# Minibinder variants against a bacterial EthD domain-containing protein

A lone glutamate is the only charged residue in an otherwise largely nonpolar site on the target, a bacterial EthD domain-containing protein. The site spans helices, strands and loops, and an 82-residue minibinder lays its second helix against it.

Target sequence: MAEDSAANSQIVLNVLYNEPTDPAAFEAYYAQTHLPLVDKIAGLANAVLIKGLPNPDGSKPAFYRIAQLYFDSAEQMAASMGSPEGQAAVADLANFATGGVTVVAGTTT

Starting binder: SNLSPEEREERGERERKRRERMRRALSLMRMIMALLRAKEGQEMSSEEFLRLAAMKTQLMFVWADISPEDRRAVLEAFRRSQ

Co-folded model of the target and the binder:
């Protein structure tokens, strides 16, 4: 039982998108152009794509979307993001992420 | 100026954010270099490696939001401080 609960710590790169000026344009570009670039990045252990829900009062969420990119180590994150494919994906943010992004790297516990 | 009060305020905010991005990029570049120099010829701990990876990744995101002209200015400032 204890052996079955052993945890593997991972690195998570959280990309937090602020509200864009044109959400419909954001979504079209994200799906058609940006995500295919992200798919080319080698070494991701997983990717979780999150769309923010309205706050209980109906107002817009603190972040429009969140992308969580998982890596098995800090070394792997550095290699993946530093690769030409990683650099291309980051450079592409300027083409659609008009509200900007906040980036938070962390470890799972 | 022909700009409305709202337009002047927006222009000022964009300029502040532009300068903030440039200062942040320069700070990250300096911190990365300082860490690499301090660890030259030494093993890097897991925590130091994580910190370096995080700084490099943050720099990539900031850099992508800086114009080519401003990137040249940041690189020149960095070179002078080395």
């Amino acid at each position: 039982m204890a052996e079955d609960s052993a945890a593997n710590s991972q690195i998570v790169l959280n990309v937090l998108y602020n509200e864009p000026t044109d959400p419909a344009a954001f979504e079209a570009y994200y799906a058609q152009t940006h995500l295919p670039l992200v798919d080319k990045i080698a070494g991701l252990a997983n990717a979780v794509l999150i769309k923010g829900l309205p706050n209980p009062d109906g107002s817009k969420p603190a972040f429009y979307r969140i992308a969580q990119l998982y890596f098995d180590s800090a070394e792997q994150m550095a290699a993946s993001m530093g690769s030409p494919e990683g650099q291309a994906a980051v450079a592409d943010l300027a083409n659609f992420a008009t509200g900007g992004v906040t980036v938070v790297a962390g470890t799972t516990t | 100026s022909n700009l409305s009060p709202e337009e002047r305020e927006e222009r000022g905010e964009r300029e502040r954010k532009r300068r903030e991005r440039m200062r942040r990029a320069l700070s990250l570049m300096r911190m990365i270099m300082a860490l690499l120099r301090a660890k030259e010829g030494q093993e890097m701990s897991s925590e130091e490696f994580l910190r370096l990876a995080a700084m490099k990744t943050q720099l990539m995101f900031v850099w992508a939001d800086i114009s080519p002209e401003d990137r040249r200015a940041v690189l020149e400032a960095f070179r002078r401080s080395q």

All structures and outcomes here come from computational prediction, with nothing measured in a lab.

At the start, binder F49 lies against that glutamate, E75, while binder L50 and A53 meet target A74. Further along the binder helix, T57 touches target L13, M60 rests on target M81, Q87 and V90, and A64 also meets V90. Binder F61 sits among target L13, V15, M81, V90, L93 and V103. Each variant is compared with the parent sequence, meaning the best design up to that point.

## L50K

The L50K variant ranks worse than the starting binder. The leucine lies against target A74, and with lysine in its place the binder cannot be positioned reliably. Trading a nonpolar contact for a charge is a plausible cause.

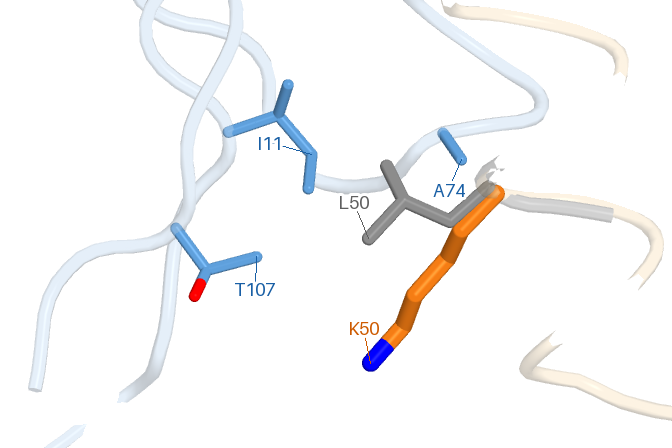
L50K laid onto the parent's pose near target I11, A74 and T107, with the old side chain gray, the new one orange and target residues blue. Throughout, dashed lines are the polar contacts of just the one model drawn; the description keeps to bonds found in a majority of the models.

## A53W

With A53W, the design ranks far worse. The small binder alanine sits directly against target A74, and the tryptophan variant has no dependable predicted arrangement. The two helices probably approach too closely here to admit a bulky ring.

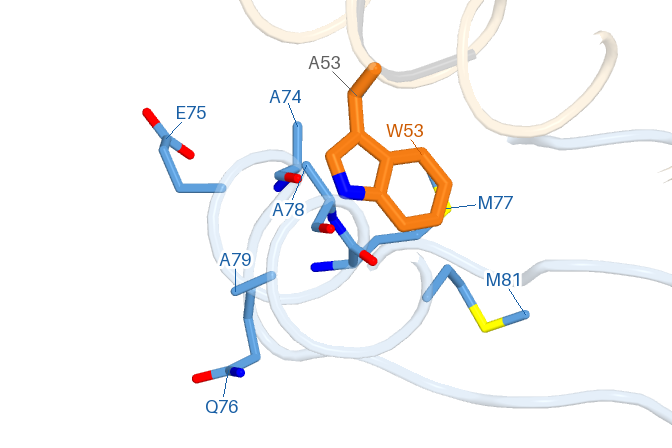
A53W laid onto the parent's pose, with target residues including A74, E75, M77 and A78.

## M60K

M60K ranks far worse than the parent sequence. Methionine spans target M81, Q87 and V90, whereas lysine leaves the binder's placement uncertain. Both side chains are long and flexible, so the positive charge is the likelier problem on this mostly nonpolar patch.

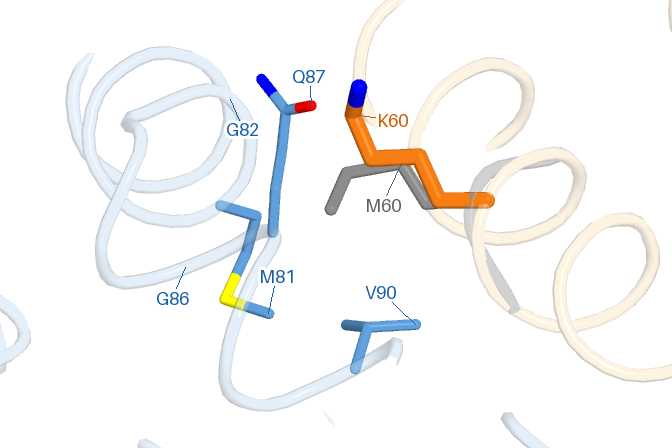
M60K beside target M81, G82, G86, Q87 and V90.

## F49K

The F49K variant ranks better and becomes the parent sequence. Phenylalanine merely leans on target E75, while lysine keeps that contact and adds a salt bridge. Elsewhere, binder L50 now reaches target I11, and binder T57 reaches target M81. The charge probably suits this position because it has an acidic partner within reach.

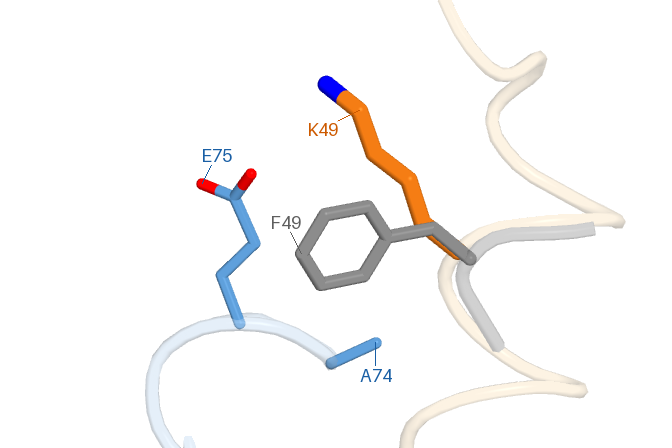
F49K next to target A74 and E75.

## T57V

T57V ranks better, so it is carried forward with F49K. Threonine touches target L13 and M81, and valine keeps both while adding M77. The two side chains have nearly the same branched shape, but valine has a methyl where threonine has a hydroxyl. That likely spares the cost of burying a polar group among leucine and methionine side chains.

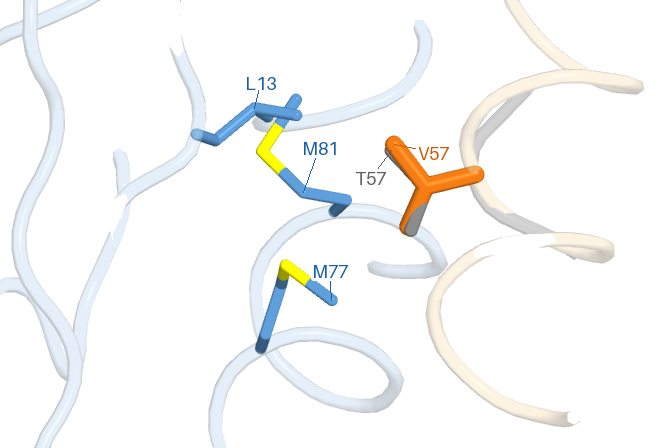
T57V among target L13, M77 and M81.

## L59M

The ranking is about the same with L59M, and the parent sequence keeps its leucine. Neither residue makes a lasting contact with the target, which fits a conservative swap having little effect.

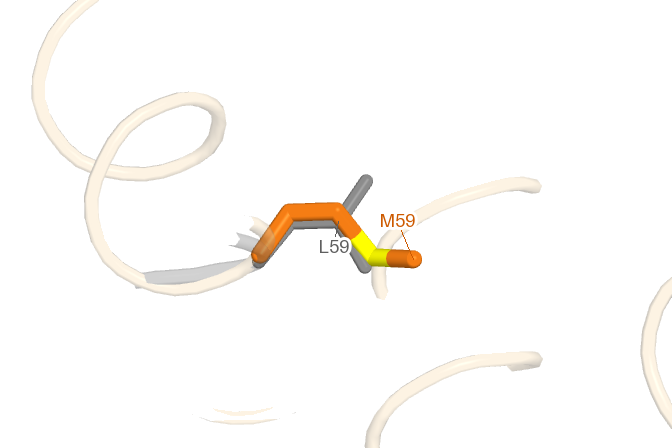
L59M on the binder, with no target residue close enough to be drawn.

## A54V

With A54V the design ranks better, and the mutation joins the parent sequence. Alanine only grazes target M77 and A105, whereas valine settles against A105 on a strand. The extra methyl groups appear to fill a small gap between the binder helix and the target sheet.

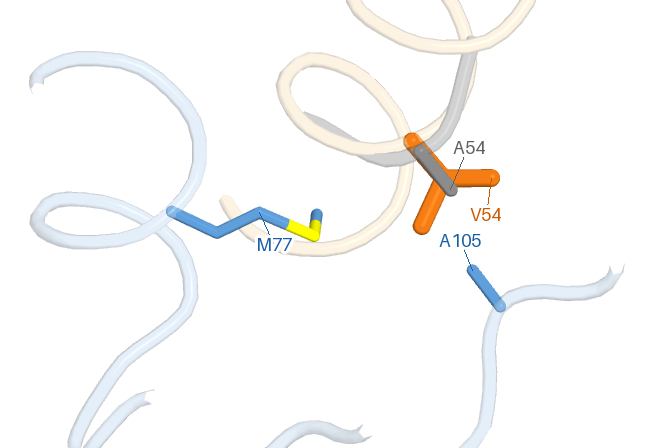
A54V with target M77 and A105.

## V57M

V57M ranks far worse. Valine touches target L13, M77 and M81, but methionine retains only L13. Being nonpolar is evidently not enough here, and the longer chain probably cannot fold into the space that compact valine fills.

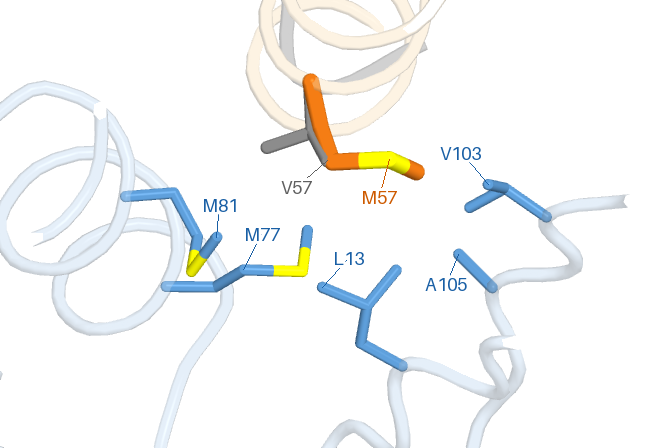
V57M with target L13, M77, M81, V103 and A105.

## V57L

Leucine at the same position, V57L, ranks worse than the parent sequence. It meets target L13, M77 and M81 just as valine does, but binder K49 no longer lies snugly against target E75. Leucine's extra carbon and different branching may nudge the helix enough to be felt two turns away.

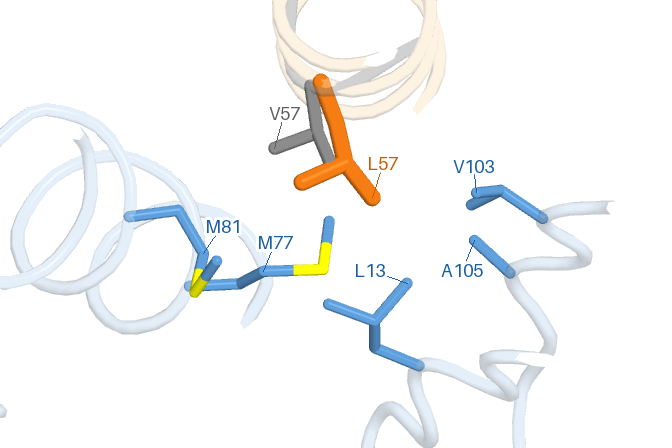
V57L near target L13, M77, M81, V103 and A105.

## F61N

The F61N variant ranks far worse. Phenylalanine fills the pocket lined by target L13, V15, M81, V90, L93 and V103, and asparagine exchanges all of this for a hydrogen bond to the backbone of target V101.

The effects spread along the helix: binder V57 loses target L13 and M77, binder A53 moves from target A74 to A78, and binder L50 picks up target I11, a contact that comes and goes between variants. A hydrogen bond seems a poor substitute for a buried aromatic ring.

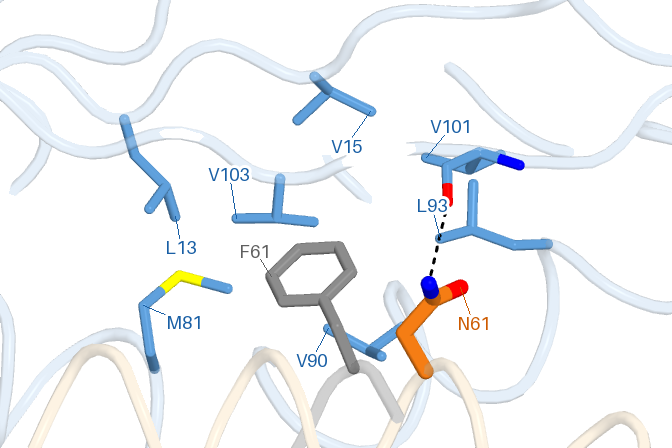
F61N among target L13, V15, M81, V90, L93, V101 and V103.

## F61V

F61V ranks worse, so phenylalanine stays. Valine keeps target V90, L93 and V103 and adds V101, but falls short of L13, V15 and M81. Binder L50 gains target I11, while binder K49, A53 and V57 lose their close fit with target E75, A74 and M77, respectively. A small nonpolar residue apparently fills only part of the pocket, which would explain a milder penalty than asparagine's.

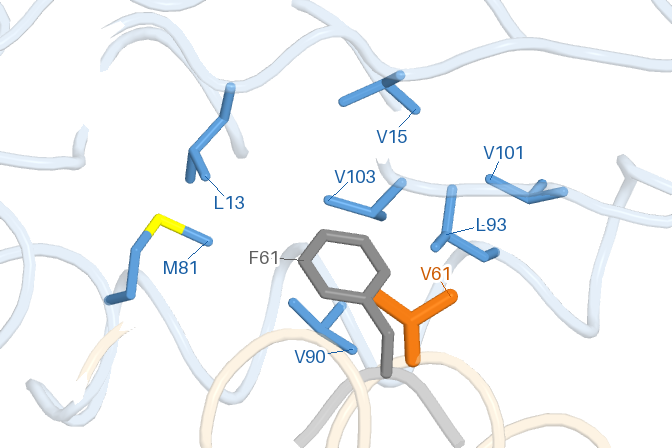
F61V among target L13, V15, M81, V90, L93, V101 and V103.

## Q58W

With Q58W, the design ranks far worse. The binder glutamine forms a hydrogen bond to the backbone of target V103, in a strand. Tryptophan rests against V103 without that bond, and binder M60 gains a contact with target G82. The ring may leave a backbone polar group without a partner, although this variant cannot separate the lost bond from the added bulk.

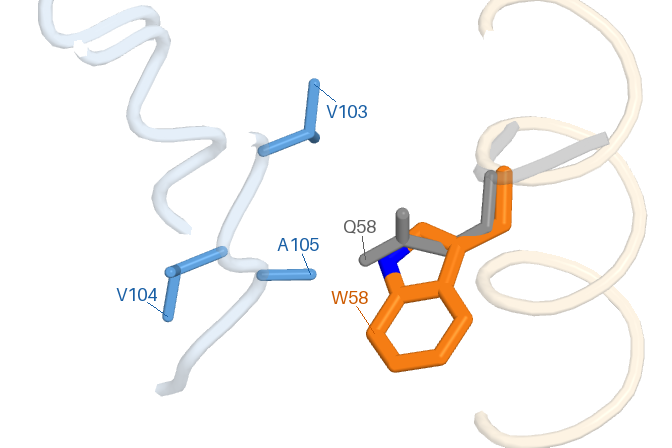
Q58W beside target V103, V104 and A105.

## M60Q

M60Q ranks about level with the parent sequence and is not carried forward. Glutamine gives up methionine's contacts with target Q87 and V90, but stays against M81 and forms a hydrogen bond to its backbone. The gain and the losses may roughly cancel. Taken with M60K, this suggests that the position tolerates a neutral polar group much more readily than a positive charge.

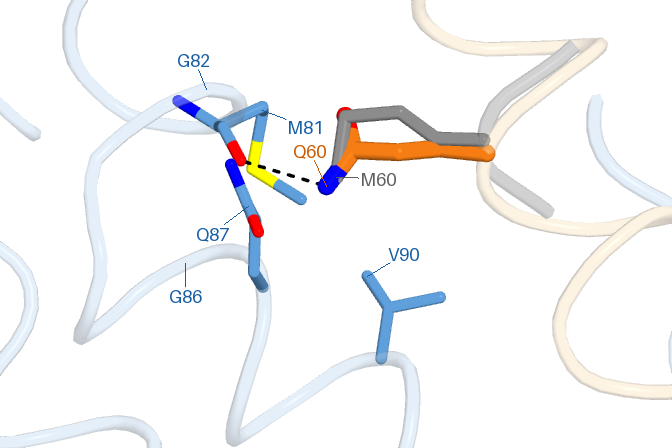
M60Q beside target M81, G82, G86, Q87 and V90.

## F61E

The F61E mutation ranks far worse. The binder adopts a different pose, in which the glutamate touches target A74 instead of the pocket that phenylalanine occupies. Burying a carboxylate among nonpolar side chains is costly, which probably drives the rearrangement.

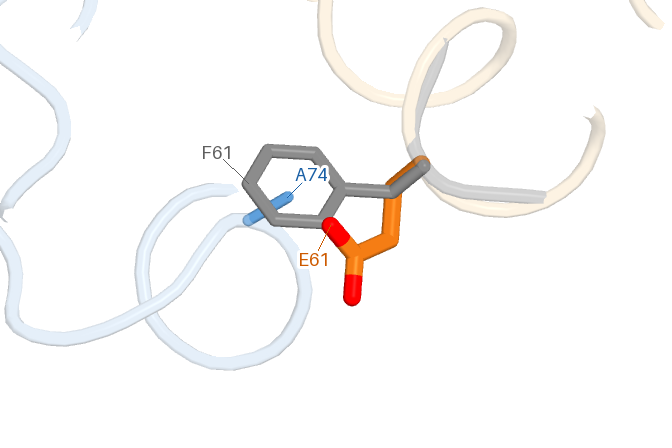
F61E near target A74, with the parent binder laid onto the variant's pose.

## A53W with F49K/A54V/T57V

On the current parent sequence, A53W again ranks far worse. Where alanine touches only target A74, tryptophan reaches A74, E75 and A78. However, binder K49 loses its close fit against target E75, and binder L50 loses target A74. The ring seems to act as a wedge, making its own contacts at its neighbors' expense.

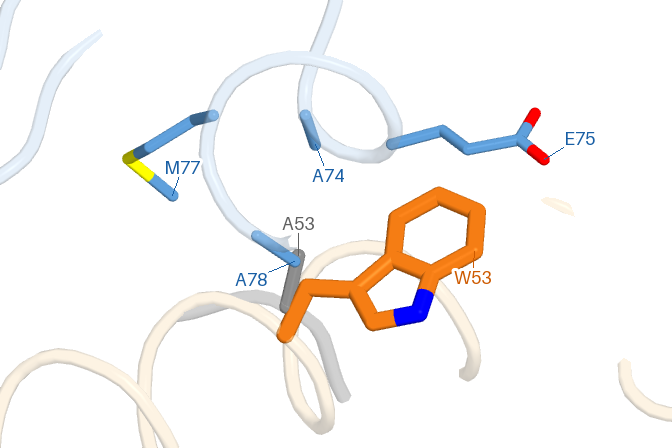
A53W with target A74, E75, M77 and A78.

## D65F

D65F ranks better and is taken into the parent sequence. Aspartate has no consistent contact with the target, whereas phenylalanine lies against target L93, A94, A97, G100 and V101, where a helix leads through a loop into a strand. The ring likely helps by extending the interface over a nonpolar patch whose alanines and glycine leave it room.

At the other end of the interface, binder L50 gains target I11. Binder K49 sits less snugly on target E75, though their salt bridge remains.

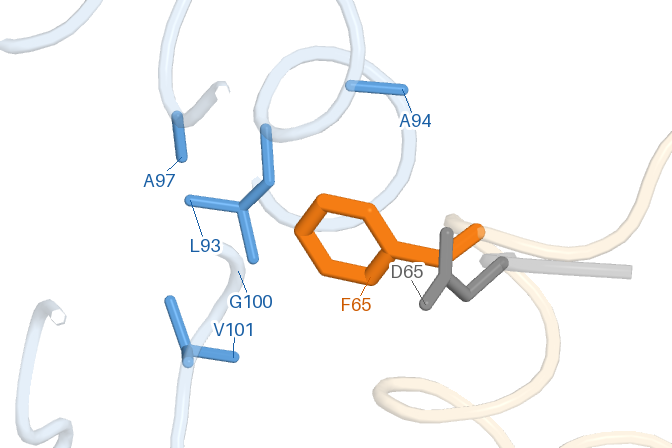
D65F with target L93, A94, A97, G100 and V101.

## F65Y

F65Y leaves the ranking essentially unchanged, and the parent sequence retains phenylalanine. Tyrosine still covers target L93, A94 and G100, but trades the nonpolar contacts with A97 and V101 for a hydrogen bond to the A97 backbone. The aromatic ring common to both residues is probably what matters.

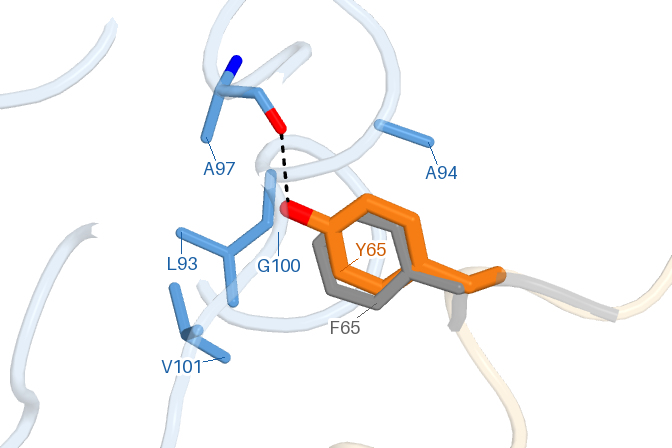
F65Y with target L93, A94, A97, G100 and V101.

## V57W

The V57W variant ranks far worse. Tryptophan keeps valine's contacts with target L13 and M77, loses M81 and stretches to V103 and A105. Meanwhile, binder L50, A53 and V54 come away from target I11, A74 and A105, respectively. As with methionine and leucine, the side chain appears too large for the space, and here it seems to pry up the preceding turns of the helix.

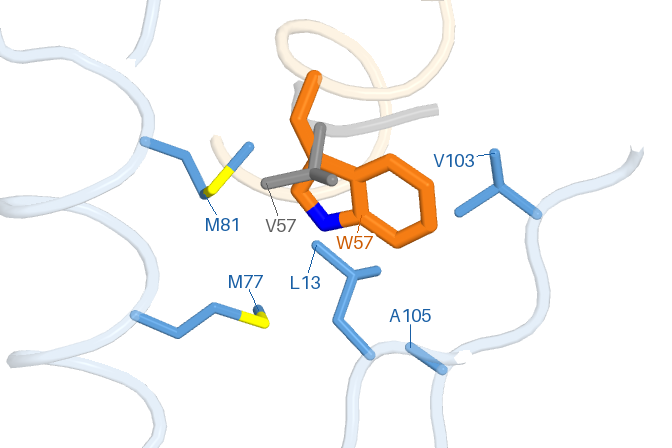
V57W among target L13, M77, M81, V103 and A105.

## F49K/A54V/T57V/D65F

The best design overall carries F49K/A54V/T57V/D65F. It ranks far better than the starting binder, and its interface is predicted with confidence.

Final binder: SNLSPEEREERGERERKRRERMRRALSLMRMIMALLRAKEGQEMSSEEKLRLAVMKVQLMFVWAFISPEDRRAVLEAFRRSQ

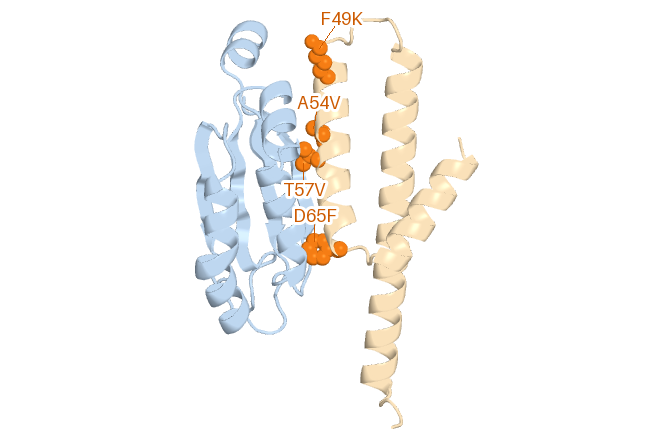
The whole final complex, with the target pale blue, the binder pale orange and the side chains of F49K/A54V/T57V/D65F as orange spheres.

## What this target wants from a binder

The predictions favor a helix with a nonpolar face whose side chains are matched in size to the target surface. At its center, binder F61 fills the pocket between the target's strands and helices, and compact V57 fits against target L13, M77 and M81. Toward one end, the favored binder residues are leucine at 50, a small alanine at 53 and valine at 54. At the other, phenylalanine or tyrosine at 65 covers the patch around target L93 and G100.

Polar residues are favored where they have a specific partner: binder K49 with target E75, and binder Q58 with the backbone of target V103. Binder position 60 takes methionine or glutamine about equally well, while position 59 lies outside the interface and accepts leucine or methionine.

In the binder, the predictions argue against lysine at 50 or 60, tryptophan at 53 or 58, side chains larger than valine at 57, and smaller, polar or charged replacements for F61. Added bulk is favored where there appears to be room for it, as at 54 and 65, and disfavored where it displaces the contacts of neighboring residues.